An exposed aspartate, set in a loop beside a patch of phenylalanines, marks this site on a PEGA domain-containing protein from Bacillaceae. The binder is an antibody Fv.

Target sequence: MIDTAYVEIKCARELYAASRKYRVFINDHFVGSLKRRQKMTIEVPAGTHKLFATNDASFTETLELSIQEGDKVSYQLKGCRDKSLSFTKILAI

Starting design: VH: QVQLVQSGAEVKKPGSSVKVSCKASGGKFEMYIYSWVRQAPGQGLEYLGYINLISGSLNYNEKFKGRVTITADKSTSTAYMELSSLRSEDTAVYYCAREDPSDEEPDEDYFVWGQGTMVTVSS VL: DVVMTQSPLSLPVTLGQPASISCRSSQSLLTFFGTIYLNWFQQRPGQSPRRLIYKVSNRASGVPDRFSGSGSGTDFTLKISRVEAEDVGVYYCMQSSHTPRTFGQGTKLEIK

A model of the two together, with the target as the first chain:
Amino acid sequence: MIDTAYVEIKCARELYAASRKYRVFINDHFVGSLKRRQKMTIEVPAGTHKLFATNDASFTETLELSIQEGDKVSYQLKGCRDKSLSFTKILAI
Amino acid sequence: QVQLVQSGAEVKKPGSSVKVSCKASGGKFEMYIYSWVRQAPGQGLEYLGYINLISGSLNYNEKFKGRVTITADKSTSTAYMELSSLRSEDTAVYYCAREDPSDEEPDEDYFVWGQGTMVTVSS
Amino acid sequence: DVVMTQSPLSLPVTLGQPASISCRSSQSLLTFFGTIYLNWFQQRPGQSPRRLIYKVSNRASGVPDRFSGSGSGTDFTLKISRVEAEDVGVYYCMQSSHTPRTFGQGTKLEIK
Repeated sequence: MIDTAYVEIKCARELYAASRKYRVFINDHFVGSLKRRQKMTIEVPAGTHKLFATNDASFTETLELSIQEGDKVSYQLKGCRDKSLSFTKILAI
Repeated sequence: QVQLVQSGAEVKKPGSSVKVSCKASGGKFEMYIYSWVRQAPGQGLEYLGYINLISGSLNYNEKFKGRVTITADKSTSTAYMELSSLRSEDTAVYYCAREDPSDEEPDEDYFVWGQGTMVTVSS
Repeated sequence: DVVMTQSPLSLPVTLGQPASISCRSSQSLLTFFGTIYLNWFQQRPGQSPRRLIYKVSNRASGVPDRFSGSGSGTDFTLKISRVEAEDVGVYYCMQSSHTPRTFGQGTKLEIK
């Protein structure tokens, strides 16, 4: 049995996004697409993972995640006016 | 239309190095994975490694024990593969290939090959 | 490394008849995310390879529907429902579920 955790990605309500689809990758594997205002939750093994996303023209920085069994980490995916694409961590209250 | 155009044939002596180029046209160069595969005369395909230009990840087949170096130059839309310490067994056609890592949109062929570059290592 | 084993290595086929090529992996190709990255490539004489099938059963763009892929886990099959003269060449399976990526030995298809 593999110890598991969750990565949640919420796509922002960008008014400036040229692309309507964002592709999400974990450890260089494609895990799904998001449209504006959508979210996804991806089950991953506990441990270290690399996360990035793309749209038609750009990509995020690659985040290195170290997560433990039962953790849930959340990120907002946002496109910007300069056509850059980025993640922002969503902190629990 | 995607095209991958590779550098011309090379003849090399054992112990030297070869660097094969792969110029991409069509699409955004930095949005893809660039792979290198070789085929010795009369033999099957052998995977050398890749560079993921999105993530910066490099992956090498350990069979080559650090003799393979894969790089890219965004300003010229060109990927490179360098093989050092050449042996006669390295005589092969070397292919580059471009991969779309998503494979979500089946309407396009996201695995495109270059024409191949013959490298001959002779003593 | 994951070893990919094809059979047969040589496949003479009568024109218009079906052909079947087996590919077996030394490890399961099922990734944690539920995807199997098993590809089939065709290399016609004197040409670069081209992809026929990706993710086990999806035909690449421009590939005729007489080509189909199937399988799961460690056992995979490429089928050609009716072989045509243009199908002559060598067929390779390749896995990209594990690093390094690896090819099968190839299956040479010939018209007899």

Numbering runs sequentially along each chain. Binder residues carry VH or VL, and all others belong to the target. Each round alters the reference, the best design so far, and is judged against it. All structures are predicted, and every effect comes from comparing computed interfaces rather than from measurement.

Round 1: What does VH Ser102Arg + VL Phe33Leu + VL Ser97Glu do?

Prediction: The predicted effect is negative. In the reference, VL Phe33 rests on hydrophobic Ile26, Val31, Ile42 and Val44, VH Ser102 meets Phe25 and Phe30, and VL Ser97 grazes His29. The variant cannot be placed reliably, so the cause stays open.

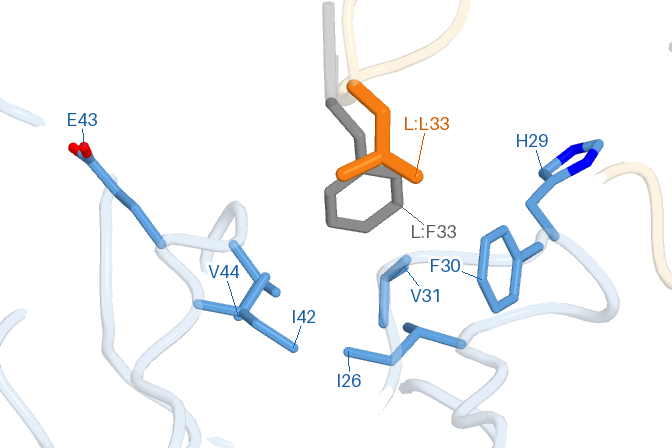
VL Phe33Leu, with the old side chain gray, the new one orange, and target residues including Ile26, Val31, Ile42 and Val44 blue. Throughout, dashed lines are the polar contacts of just the one model drawn; the text counts only contacts that most of the models share.

Round 2: How does VH Lys28Arg compare?

Prediction: Predicted affinity is about the same. Arginine, like lysine, lies against Ala57 and hydrogen-bonds to its backbone, so the two long, basic side chains seem interchangeable here.

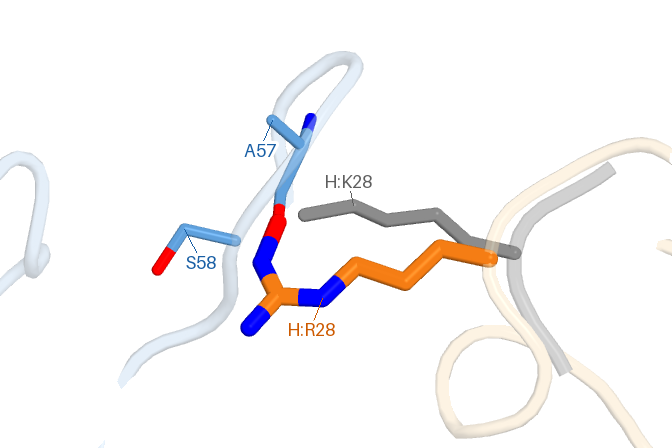
VH Lys28Arg beside target Ala57 and Ser58.

Round 3: What follows from VH Ser55Arg + VL Tyr37Phe?

Prediction: Predicted affinity decreases sharply. VH Ser55 originally hydrogen-bonds to Asp28 and touches target Phe52, while VL Tyr37 leans on His29. Arginine may be too bulky for the serine's place, but no dependable model of the variant shows this.

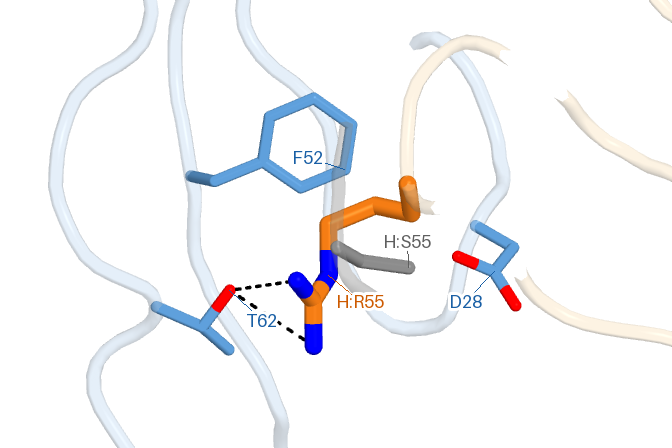
VH Ser55Arg with target Asp28, Phe52 and Thr62.

Round 4: What about VH Met31Phe + VL Ser96Ala?

Prediction: The predicted effect is neutral, and the starting design remains the reference. The ring keeps methionine's contacts with Ala57, Ser58 and Phe59, though not Thr54. VL position 96 only brushes His29 either way.

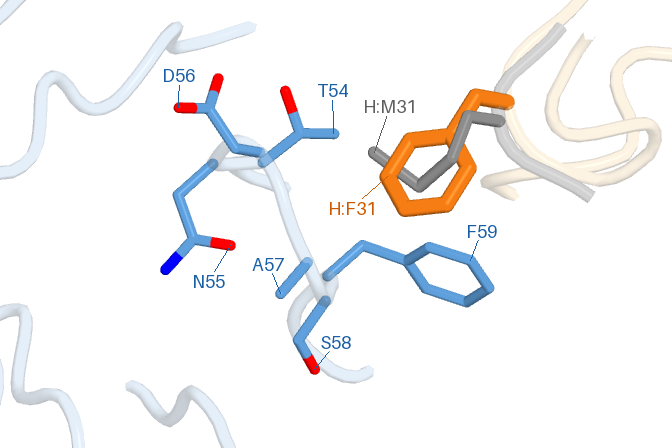
VH Met31Phe along the target stretch from Thr54 to Phe59.

Round 5: How does VH Lys28Arg + VH Met31Phe + VH Asn52Phe fare?

Prediction: Predicted affinity increases, and all three substitutions enter the reference. VH Phe52 trades asparagine's hydrogen bond to Asp28 for packing against Asp28 and target Phe52. VH Arg28 bonds to the backbone of Asp56 instead of Ala57, and VH Phe31 covers the same residues as methionine. The first two substitutions appeared in neutral rounds, which points to the new aromatic pairing, although it is not tested alone.

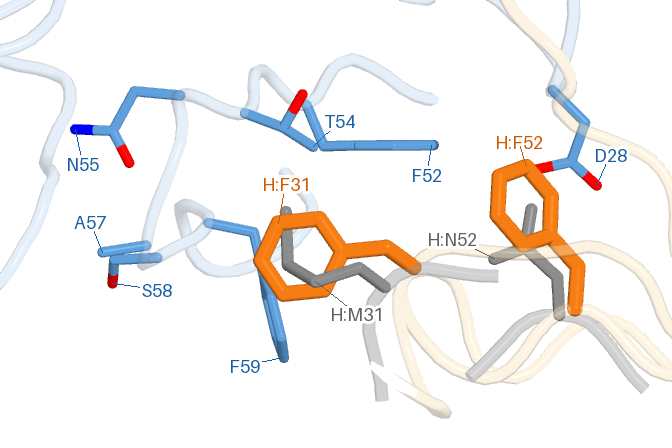
VH Met31Phe + VH Asn52Phe with target Asp28, Phe52, Thr54 and Phe59.

Round 6: What happens with VH Phe31Asn?

Prediction: Predicted affinity decreases. Phenylalanine covers Thr54, Ala57, Ser58 and Phe59, whereas asparagine finds no lasting contact. This patch appears to prefer a larger, nonpolar partner such as phenylalanine or methionine.

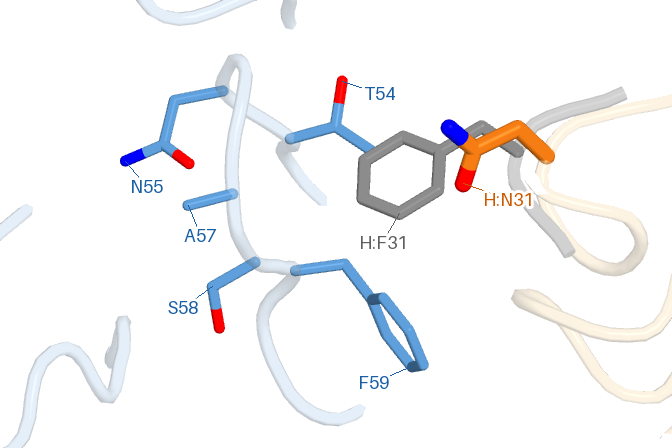
VH Phe31Asn near target Thr54, Ala57, Ser58 and Phe59.

Round 7: What comes of VH Ile54Phe + VH Ser55Asp + VH Asp103Pro?

Prediction: A strongly negative effect is predicted. In the reference, VH Ile54 sits against target Phe52 and Phe59, VH Ser55 bonds to Asp28, and VH Asp103 skims Phe30. The variant has no trustworthy placement. Repulsion between VH Asp55 and Asp28 is plausible, as is a loop distorted by proline.

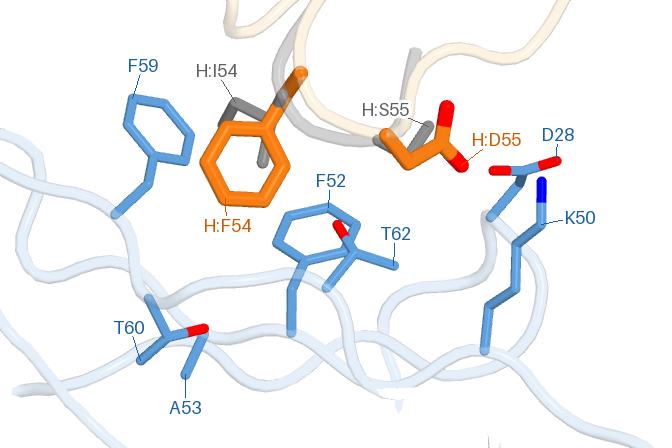
VH Ile54Phe + VH Ser55Asp among target Asp28, Phe52, Phe59 and Thr62.

Round 8: And VH Phe31Tyr + VH Ser57Lys + VH Ser102Glu?

Prediction: There is a large decrease in predicted affinity. VH Lys57 replaces a hydrogen bond to Asp28 with a salt bridge, and VH Glu102 adds one to Arg23. However, VH Tyr31 leaves the Phe59 patch for Arg23, VH Ser55 loses its bond to Asp28, and VH Glu104 loses its bridge to Lys21. The new charge pairs apparently cannot repay these losses.

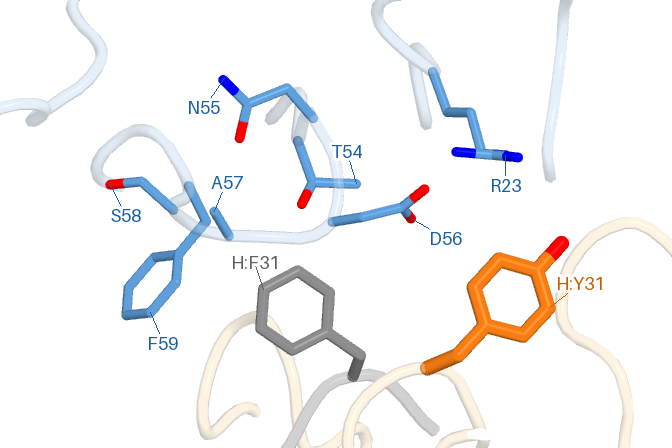
VH Phe31Tyr with target Arg23 and Thr54 through Phe59.

Round 9: Where does VH Arg28Lys + VH Ile54Leu + VH Ser55Thr lead?

Prediction: The predicted effect is strongly negative. VH Leu54 and VH Thr55 keep their predecessors' contacts, but VH Lys28 nearly lets go of Asp56. VH Glu30 also slips off Phe59, and VH Phe31 off Thr54 and Ser58. Together, these conservative substitutions may loosen the first VH binding loop.

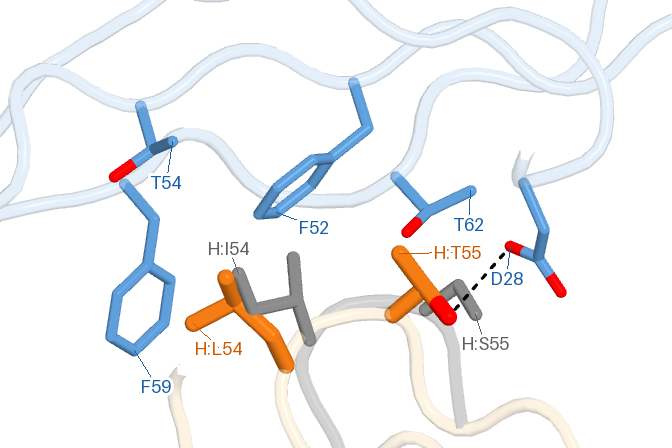
VH Ile54Leu + VH Ser55Thr facing target Asp28, Phe52, Phe59 and Thr62.

Round 10: What is the effect of VL Ser97Asn?

Prediction: Predicted affinity hardly moves. Both side chains merely graze His29, which suggests a peripheral position.

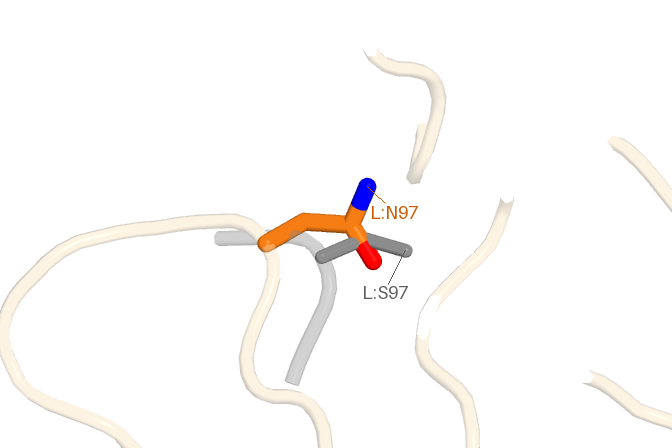
VL Ser97Asn, with no target residue near enough to draw.

Round 11: How does VH Phe31Arg + VH Pro101Leu + VL Ser97Arg turn out?

Prediction: Predicted affinity decreases steeply. The round removes the ring on the Phe59 patch and the proline against Phe25, and puts a charge near His29. Lost nonpolar packing is a reasonable guess, but the modelled complex is too uncertain to confirm it.

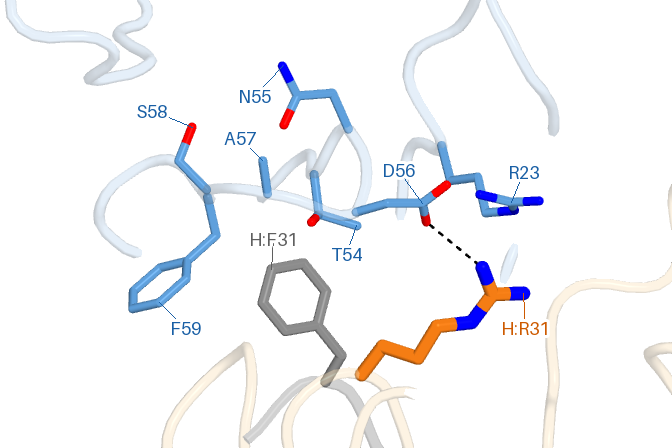
VH Phe31Arg near target Arg23, Thr54 and Phe59.

Round 12: What does VH Tyr50Ala + VH Phe52His + VH Ser102Tyr bring?

Prediction: The predicted effect is large and negative. Beforehand, VH Tyr50 just reaches Asp28, VH Phe52 covers Asp28 and target Phe52, and VH Ser102 fits against Arg23 and Phe30. No credible arrangement emerges afterwards, so weaker aromatic packing and crowding by tyrosine remain conjectures.

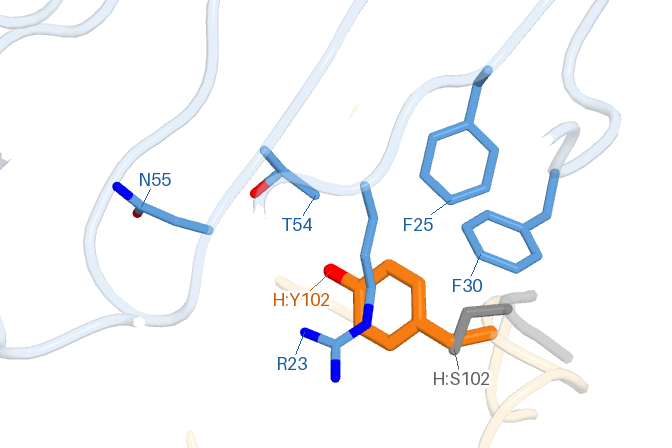
VH Ser102Tyr with target Arg23, Phe25 and Phe30.

Round 13: What changes with VH Glu104Asp?

Prediction: The predicted effect is positive, and this becomes the reference. Aspartate keeps the salt bridges to Lys21 and Arg23, the hydrogen bond to Ser33 and the contact with Phe30, while its packing shifts from Lys21 to Arg23. VH Glu105 also regains a bridge to Arg23. The shorter acid may seat the loop better against this basic pair.

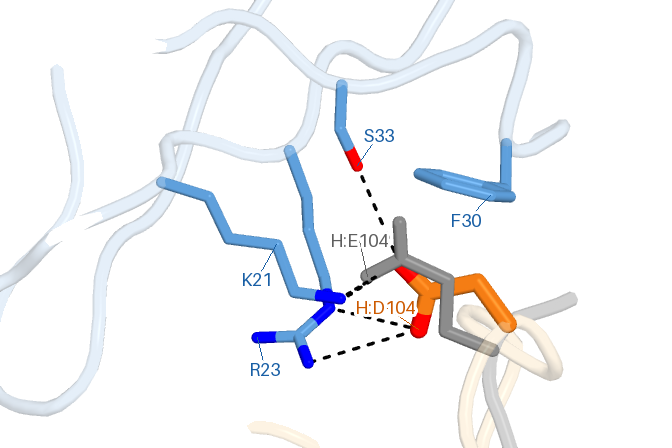
VH Glu104Asp among target Lys21, Arg23, Phe30 and Ser33.

Round 14: What about VH Tyr110Ser + VL Tyr37Asp?

Prediction: Predicted affinity increases, and both substitutions are carried forward. VH position 110 makes no stable target contact before or after, and VL Asp37 touches His29 less than tyrosine did, so direct contacts do not explain the gain. It may be indirect: VH Ser102 gains a hydrogen bond to Arg23, VL Phe32 regains Glu43, and VL Phe33 regains Val44.

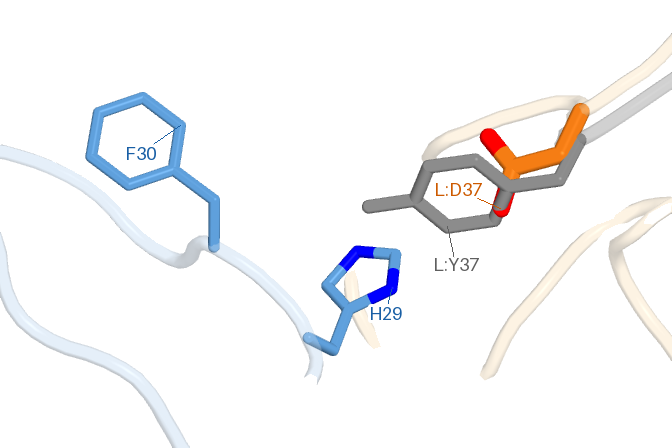
VL Tyr37Asp beside target His29 and Phe30.

Round 15: How does VH Ile54Met fare?

Prediction: Little change in affinity is predicted, and the reference stands. Methionine keeps target Phe52 and Phe59 and adds Phe25 and Thr54. The backbone bond to Thr62 disappears and VH Phe31 loses Thr54, so gains and losses may cancel.

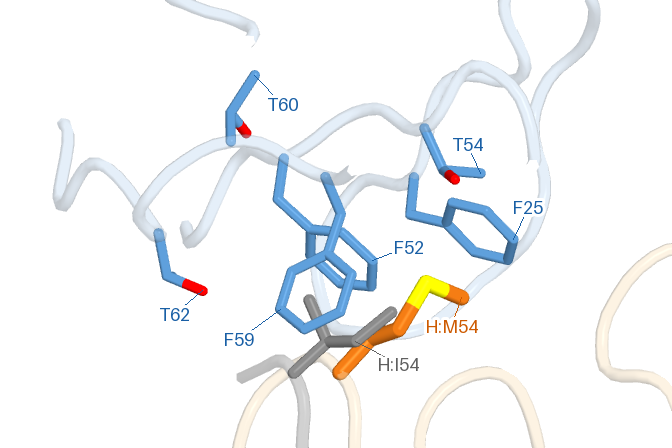
VH Ile54Met with target Phe25, Phe52, Thr54 and Phe59.

Round 16: What follows from VH Ser55Gly + VH Ser102Pro + VH Glu105Asp?

Prediction: Predicted affinity decreases greatly. Glycine gives up serine's hold on Asp28 and target Phe52, and VH Asp105 loses the salt bridges to Lys21 and Arg23, perhaps for lack of reach. VH Pro102 still meets Arg23 and Phe30. No single substitution can be assigned the loss.

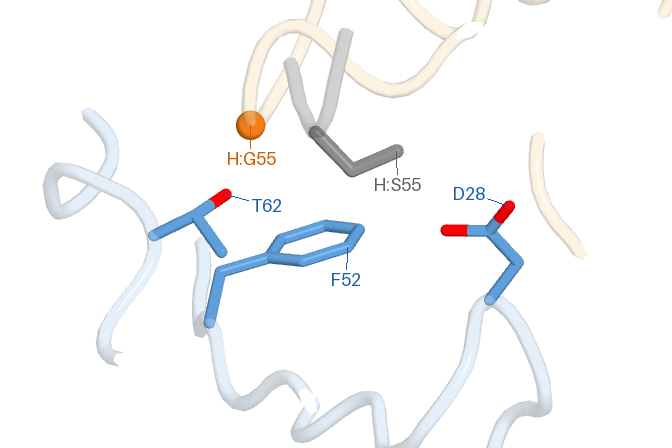
VH Ser55Gly near target Asp28, Phe52 and Thr62.

Round 17: What does VH Glu30Tyr + VH Pro101Phe do?

Prediction: The predicted effect is strongly negative. VH Tyr30 retains Phe59, and VH Phe101 retains Phe25 while adding Thr54. VH Phe31 loses Thr54 and VH Ile54 its bond to Thr62, but those losses were tolerated in round 15, so the contacts leave this drop unexplained.

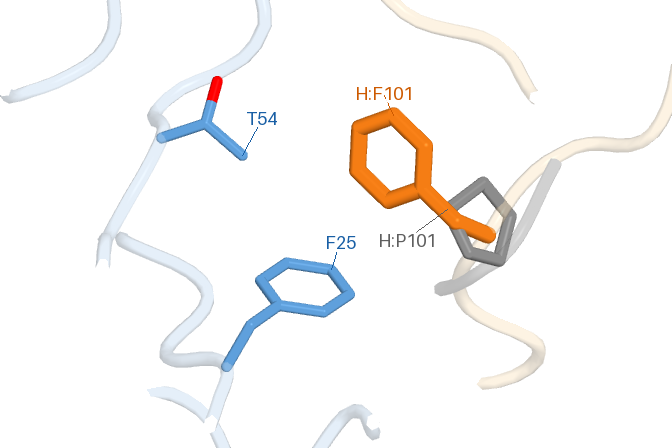
VH Pro101Phe with target Phe25 and Thr54.

The best design overall comes from round 14 and carries VH Lys28Arg + VH Met31Phe + VH Asn52Phe + VH Glu104Asp + VH Tyr110Ser + VL Tyr37Asp. Its predicted affinity is far above that of the start, with moderate confidence in the modelled interface.

Final design: VH: QVQLVQSGAEVKKPGSSVKVSCKASGGRFEFYIYSWVRQAPGQGLEYLGYIFLISGSLNYNEKFKGRVTITADKSTSTAYMELSSLRSEDTAVYYCAREDPSDDEPDEDSFVWGQGTMVTVSS VL: DVVMTQSPLSLPVTLGQPASISCRSSQSLLTFFGTIDLNWFQQRPGQSPRRLIYKVSNRASGVPDRFSGSGSGTDFTLKISRVEAEDVGVYYCMQSSHTPRTFGQGTKLEIK

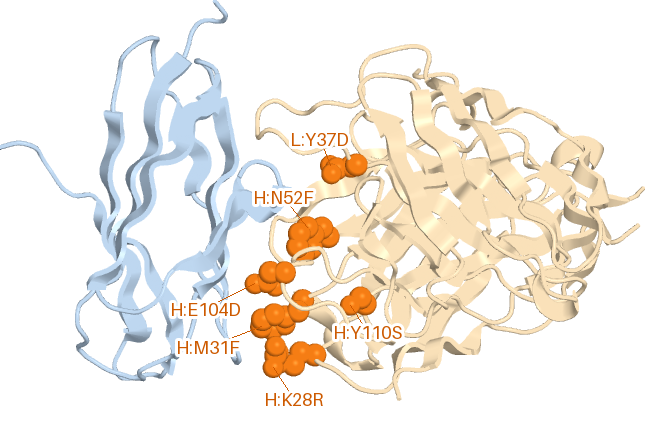
The whole final complex, with the target pale blue, the binder pale orange and side chains that differ from the start as orange spheres.

What does this target want from a binder?

The predictions favor nonpolar cover for its exposed aromatic residues: phenylalanine at VH 31 and probably VH 52, isoleucine or methionine at VH 54, and the original VH Pro101 against Phe25. VL Phe32 and VL Phe33 cover the hydrophobic surface around Val44.

Among polar contacts, the favored design offers VH Ser55 and VH Ser57 to Asp28, VH Arg28 to the Asp56 backbone, and VH Asp104 and VH Glu105 to Lys21 and Arg23, with a small VH Ser102 alongside.

The predictions argue against a small polar residue at VH 31. Every round replacing VH Ser55, VH Pro101 or VH Ser102 also fares worse, though always with other substitutions present. Extra salt bridges or larger rings alone are no assurance of higher predicted affinity.